Q: What surface of the target does the binder cover?

A: A largely hydrophobic face, formed by helices and strands, on the YvlB N-terminal domain-containing protein from Thermotoga sp. All structures and outcomes here are computed predictions, and real binding may differ.

Q: The target sequence is MKNEEIMKILKMIEDHKISAQEGMELIDSLEMQKEKKENVKKVLKIMVFDKQKSQRAADITIPFKLATLAFKFIPQDALKEMDKEGMSREDLLEMLKSTEIPDLLKVDTDQYHVEISIERV

The starting 91-residue minibinder is SRLRRLYFLLVIILVILEAFEDHDEEFEEAFEKFLEEEEEENDEDEDFDDGGGAVKAFRSIAGPLKMPRKTRREFRRILREIIRELERRAA

The two are predicted to dock like this:
Amino acid sequence: MKNEEIMKILKMIEDHKISAQEGMELIDSLEMQKEKKENVKKVLKIMVFDKQKSQRAADITIPFKLATLAFKFIPQDALKEMDKEGMSREDLLEMLKSTEIPDLLKVDTDQYHVEISIERV
Amino acid sequence: SRLRRLYFLLVIILVILEAFEDHDEEFEEAFEKFLEEEEEENDEDEDFDDGGGAVKAFRSIAGPLKMPRKTRREFRRILREIIRELERRAA
């Protein structure tokens, strides 16, 4: 949220150009507008490159909100492993919601190069 | 922390791919409900009783997953291999 926009509204209240109630309504409207912008549709893109074959093994795009659905189907054994790593279900959900756009994650193994990105649609 | 995010995103992707592969009825029902929630922002669905819209949206999302079944299985195997490597690095 931009502090400059809020300061402009507060200045208008201070200058008696609008009432405090009108200022609160404007601030509330700004927050809702910002929240809608931050709720734009995100996608999760996965690219896997096979180093031995020197070719792309996979290129998949998934709506980011579908990840929250997948939480219901994570096997209990995997949830226990996540808990051992100090990450609860709530932490994982918060991590997914707070992930910045764009975000790029890379990993290399001996055989594969993997890139995962979170992008705007 | 970046490695943890990568790990969890890969696990989630694997779960989604396995659900598509196995045609899990519980997953398909939850997926249809998810699509209905995405369409609420328009709020004009007076004829969404046949699930046709959900199937259409599912196919558009699953387009990249239309790769041959052998290729999808190979990708799942690759993901599992990468996930196990990340678990070893975290240990």

The binder's Arg5 touches target Met95 and Leu105 and forms a salt bridge with Asp103, while its Glu41 has no stable partner. Would Arg5Gln+Glu41Val be predicted to help or hurt?

A: Neither, really, so the starting design stays. Gln5 keeps only Met95, and Val41 meets target Lys36. The salt bridge may be dispensable, unless the changes offset each other.

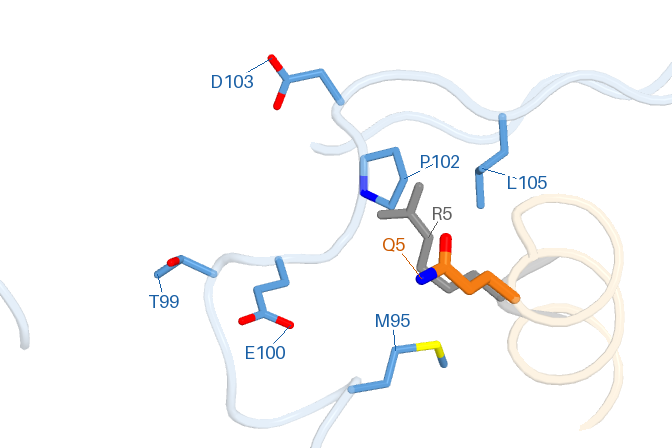
Arg5Gln near target Met95, Asp103 and Leu105, with the old side chain gray, the new one orange and target residues blue. Here and below, any dashes link polar atoms that lie close in one sampled model; the discussion ignores those that don't recur across predictions.

Q: Binder Leu6 rests against target Leu105, Val107 and Ile116. Characterise the predicted effect of Leu6Ala.

A: Favourable, and this becomes the current lead. Ala6 touches only Leu105, but binder Phe8, Ile12 and Ile16 gain target Leu96, Ile74 and Ile62, respectively. A smaller side chain may let the first helix settle more snugly.

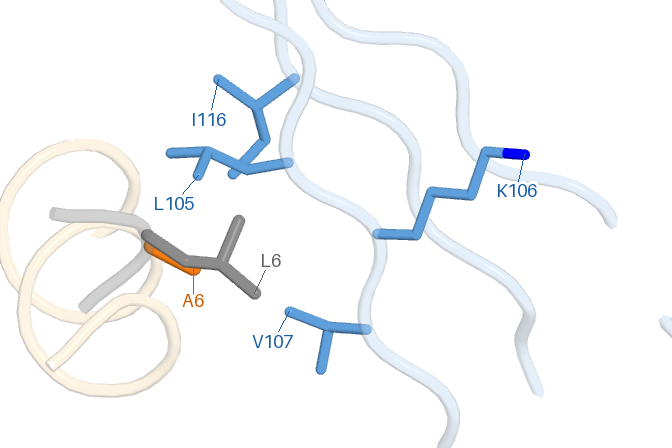
Leu6Ala beside target Leu105, Val107 and Ile116.

Q: Binder Leu10 contacts target Ile116, and binder Phe34 contacts target Lys65. Is predicted binding worse or better with Leu10Lys+Phe34Asn?

A: Far worse, with no reliable placement of the binder. Burying a charge beside Ile116 could be costly, but either change might be responsible.

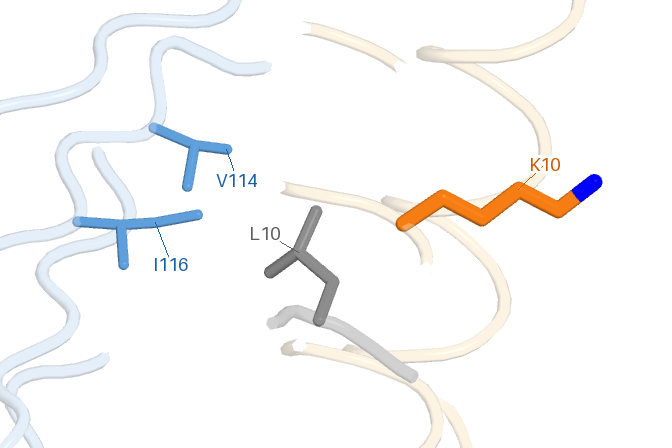
Leu10Lys, overlaid on the earlier pose, near target Val114 and Ile116.

Q: Would Leu10Phe+Leu86Tyr help or hurt, where the binder's leucines meet target Ile116 and Val107, respectively?

A: It is predicted to hurt badly, leaving the binding position uncertain. Rings may be too bulky against these strands, though their effects cannot be separated.

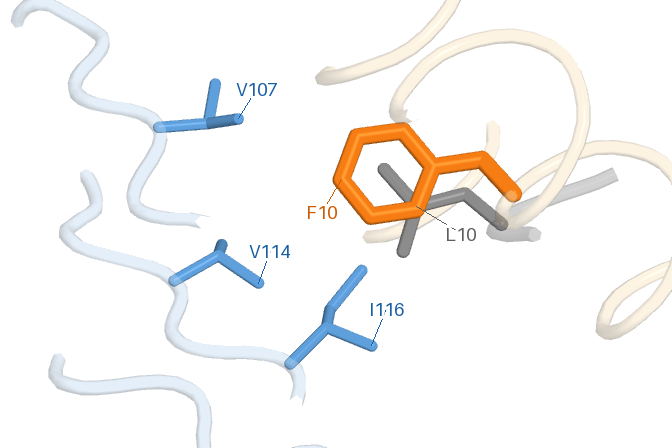
Leu10Phe beside target Val107, Val114 and Ile116.

Q: Binder Arg5 still meets target Met95, Asp103 and Leu105, while binder Phe27 touches Leu69, Ala70 and Phe73. What is the expected effect of Arg5Tyr+Phe27Tyr?

A: Unfavourable, so neither is kept. The binder shifts: Tyr5 lies against target Met87, Leu92 and Met95, and Tyr27 has no lasting contact. The added hydroxyl at 27 may suit that nonpolar patch poorly, or the ring at 5 may displace the helix.

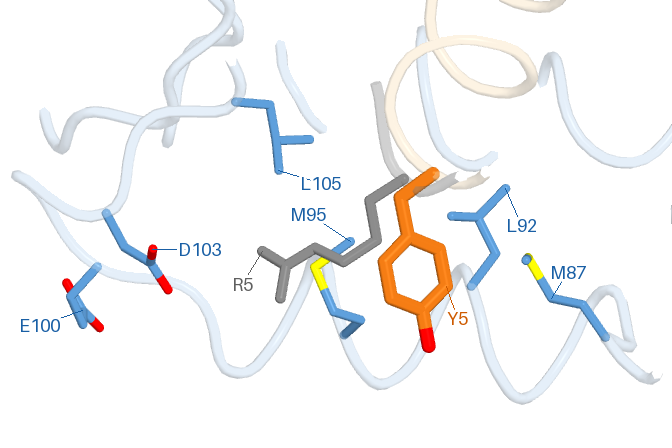
Arg5Tyr among target Met87, Leu92, Met95 and Asp103.

Q: Binder Pro64, in the third helix, touches target Ile60. Is modelled binding worse or better with Pro64Phe?

A: Better, making this the current lead. Phe64 keeps Ile60, binder Ser60 gains a hydrogen bond to the backbone of target Thr61, and binder Phe75 reaches target Val48, though some helix contacts lapse. Replacing proline may regularise the helix while covering more hydrophobic surface.

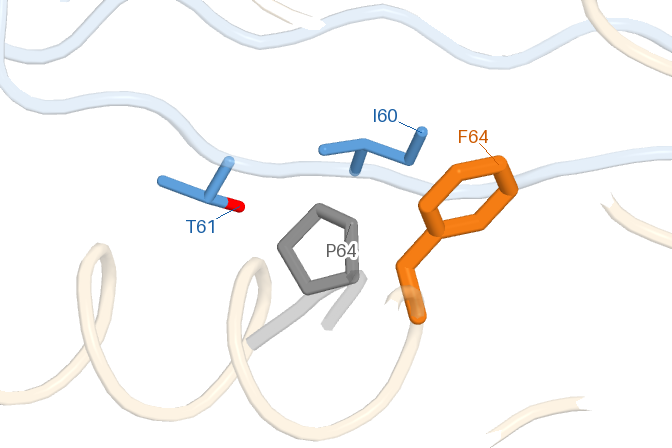
Pro64Phe beside target Ile60 and Thr61.

Q: Binder Phe34 touches target Lys65, and binder Glu87 sits near the like-charged target Glu81. Would Phe34Leu+Glu87Lys help or hurt?

A: Help, the prediction says, and both join the current lead. Leu34 contacts Lys65 and Leu66, while Lys87 forms a salt bridge with Glu81. Turning repulsion into attraction is a plausible reason, but the leucine may contribute too.

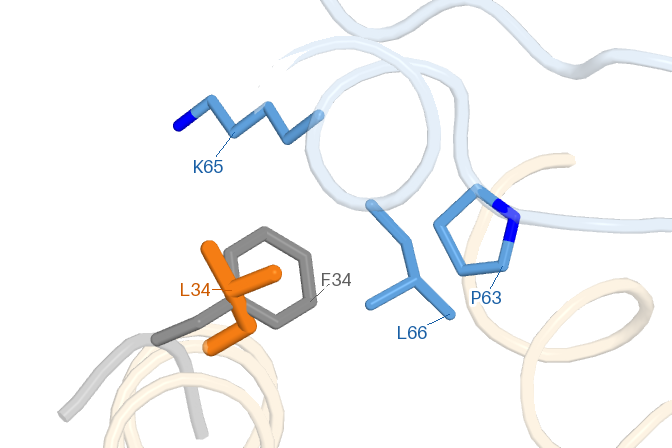
Phe34Leu beside target Pro63, Lys65 and Leu66.

Q: Binder Phe20 only grazes target Leu66, while binder Ile82 nestles against Val48, Tyr112 and Val114. Characterise the computed effect of Phe20Gln+Ile82Met.

A: Strongly unfavourable. Gln20 has no stable partner, and Met82 loses Tyr112. The branched isoleucine may fit better, or Phe20 may support the binder's own fold.

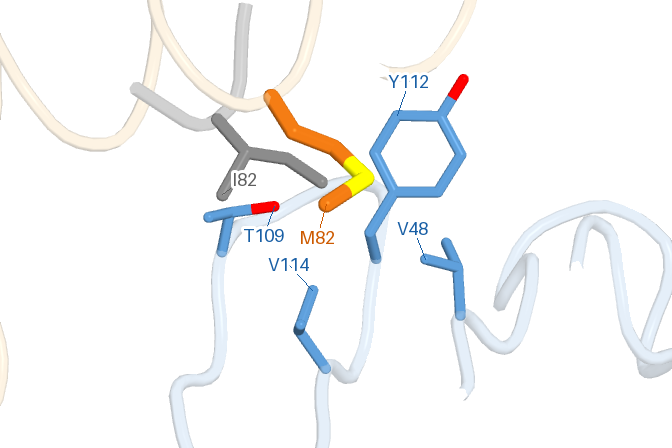
Ile82Met among target Val48, Tyr112 and Val114.

Q: Binder Arg5 pairs with target Asp103 and touches Leu105, and binder Lys87 pairs with Glu81. Is predicted binding worse or better with Arg5Phe+Lys87Ala?

A: Worse. Phe5 meets target Met95, Ile101, Pro102 and Leu105, while Ala87 just brushes target Glu85. The extra packing apparently fails to repay the lost charge pairing, though neither change is isolated.

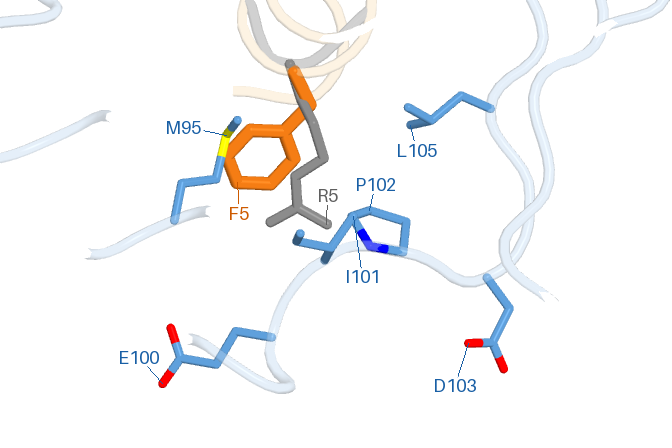
Arg5Phe near target Met95, Ile101, Pro102, Asp103 and Leu105.

Q: Binder Tyr7 lies against target Met82 and Met87. Would Tyr7Phe be expected to help or hurt?

A: Neither, really, and the current lead stands. Phe7 keeps Met82 but loses Met87, suggesting that the hydroxyl matters little.

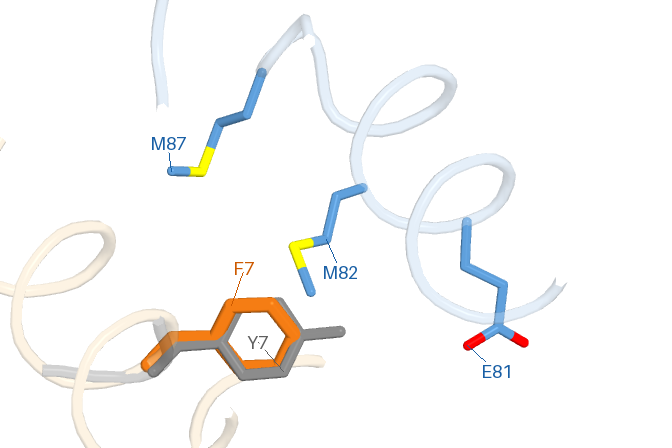
Tyr7Phe near target Glu81, Met82 and Met87.

Q: Binder Val15 touches target Phe73 and Ile74, and binder Glu85 touches Thr109. Characterise the predicted effect of Val15Thr+Glu85Phe.

A: Favourable, and both enter the current lead. Thr15, shaped much like valine, keeps the same partners. Phe85 spreads across target Val107, Asp108 and Thr109, although binder Arg89 loses its hydrogen bond to the Asp108 backbone. The ring's wider coverage could explain the gain, but it is not tested alone.

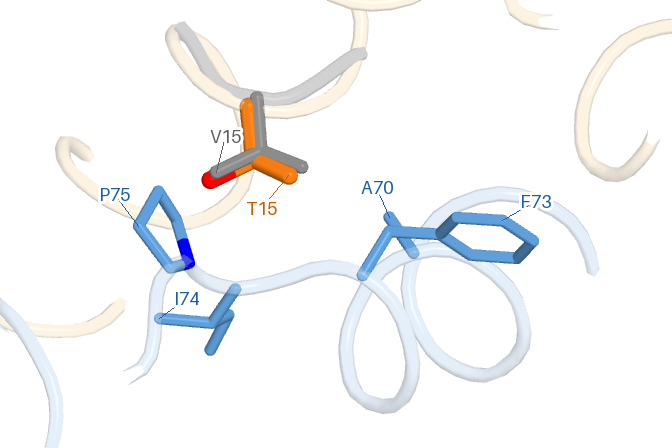
Val15Thr beside target Phe73 and Ile74.

Q: Binder Arg2 hydrogen-bonds to the backbone of target Leu104 and touches Leu105. Is computed binding worse or better with Arg2Asn?

A: Neither; it is about the same, so arginine stays. Asn2 keeps Leu105 without the hydrogen bond, which is probably worth little at this end of the helix.

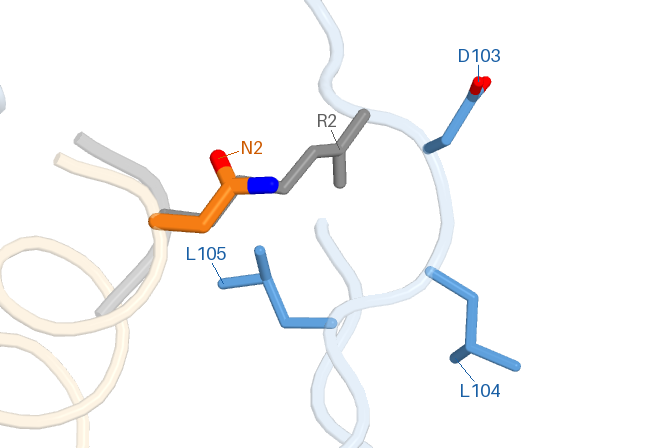
Arg2Asn beside target Leu104 and Leu105.

Q: Binder Tyr7 meets target Met82 and Met87, and binder Ile12 sits among Ala67, Ala70, Phe71 and Ile74. Would Tyr7Phe+Ile12Ala help or hurt?

A: The model expects it to hurt greatly. Phe7 loses steady contact, and Ala12 retains only Phe71. Since Tyr7Phe alone is neutral in an earlier design, emptying the pocket around Ile12 is the likelier cause.

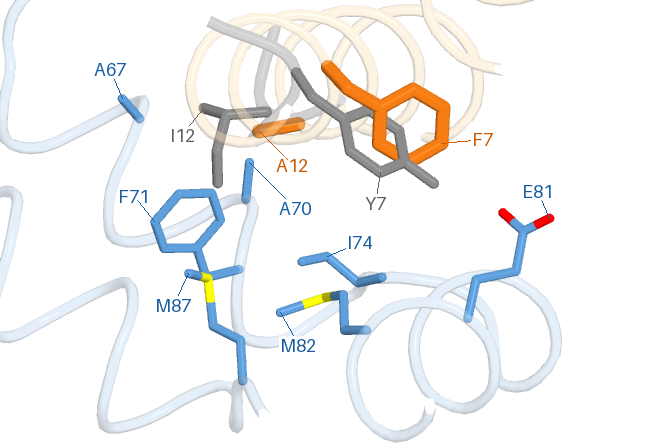
Tyr7Phe+Ile12Ala near target Ala67, Ala70, Phe71, Ile74, Met82 and Met87.

Q: Binder Arg2 contacts target Leu104 and Leu105, and binder Leu9 contacts Leu44 and Ile116. What is the predicted effect of Arg2Asn+Leu9Ile?

A: Unfavourable. Asn2 again keeps only Leu105, and Ile9 has the same partners as leucine, so those contacts explain little. With Arg2Asn neutral alone, suspicion falls on isoleucine, whose branching near the backbone may fit less well.

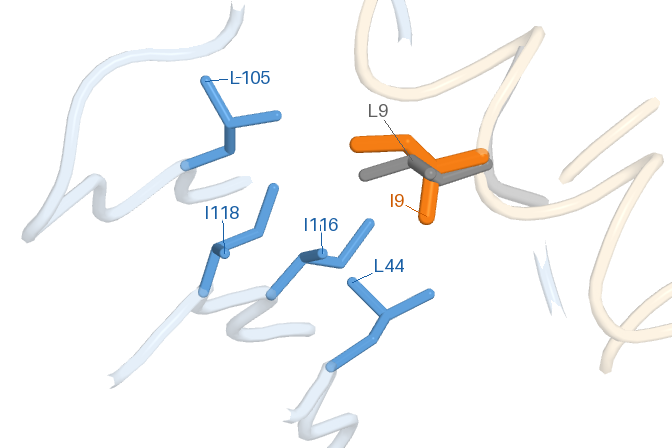
Leu9Ile near target Leu44, Ile116 and Ile118.

Q: Binder Phe8 reaches target Phe71, Leu92, Met95 and Leu96, and binder Thr15 touches Phe73 and Ile74. Is modelled binding worse or better with Phe8Leu+Thr15Asn?

A: Worse. Leu8 loses Phe71 and Leu96, and Asn15 loses Phe73. Either a less filled pocket or a more polar side chain at 15 could be the cause.

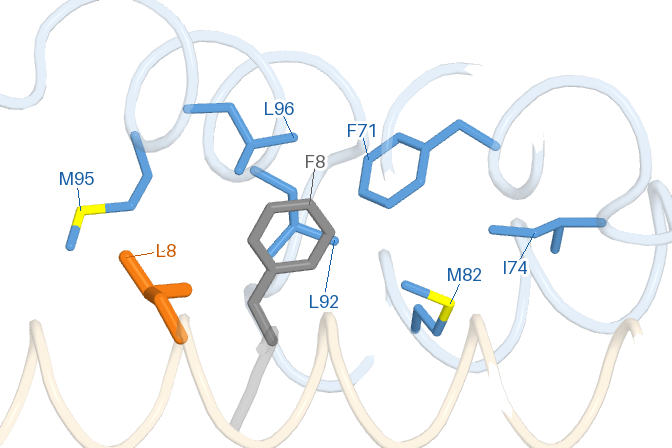
Phe8Leu among target Phe71, Leu92, Met95 and Leu96.

Q: Binder Leu10 still rests on target Ile116. Would Leu10Lys alone help or hurt?

A: It is predicted to hurt severely, with no dependable pose. This change suffices by itself, probably because it puts a charge into a hydrophobic site.

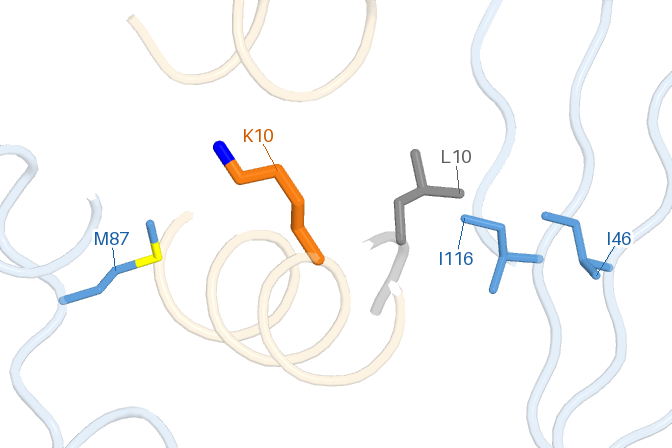
Leu10Lys, overlaid on the earlier pose, near target Ile46, Met87 and Ile116.

Q: Which design is best overall?

A: The one carrying Leu6Ala+Val15Thr+Phe34Leu+Pro64Phe+Glu85Phe+Glu87Lys. It is predicted to bind far better than the start, with a confidently modelled interface.

Its sequence is SRLRRAYFLLVIILTILEAFEDHDEEFEEAFEKLLEEEEEENDEDEDFDDGGGAVKAFRSIAGFLKMPRKTRREFRRILREIIRFLKRRAA

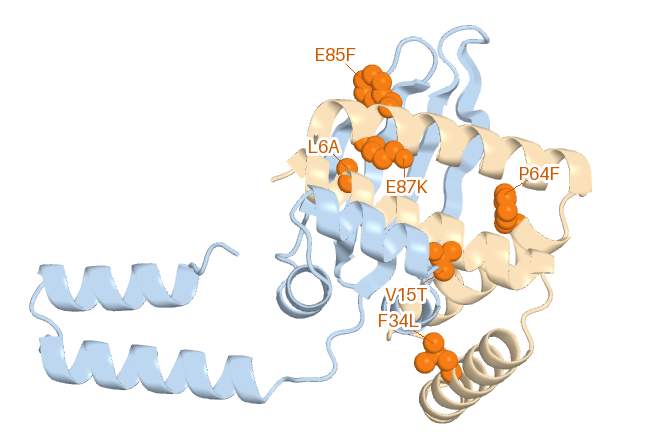
The final complex, with the target pale blue, the binder pale orange and the side chains that differ from the start as orange spheres.

Q: What does this target want from a binder?

A: The predictions favour a closely fitted hydrophobic first helix: small Ala6 by target Leu105, aromatic Phe8 toward Phe71 and Leu96, Leu9 and Leu10 against Ile116, and Ile12 filling the pocket by Ala70 and Ile74. Binder positions 2 and 7 look more tolerant.

Around that core they favour binder Phe64 on target Ile60. With less certainty, because the changes come in pairs, they also favour binder Phe27 and valine or threonine at 15 by target Phe73, Leu34 by Leu66, Ile82 on Val114, Phe85 over Val107, and Lys87 opposite Glu81.

The clearest things to avoid are lysine at binder position 10 and shrinking Ile12. Isoleucine at 9 and aromatic rings at 5, 10 or 86 appear only in poorer designs, though always alongside another change.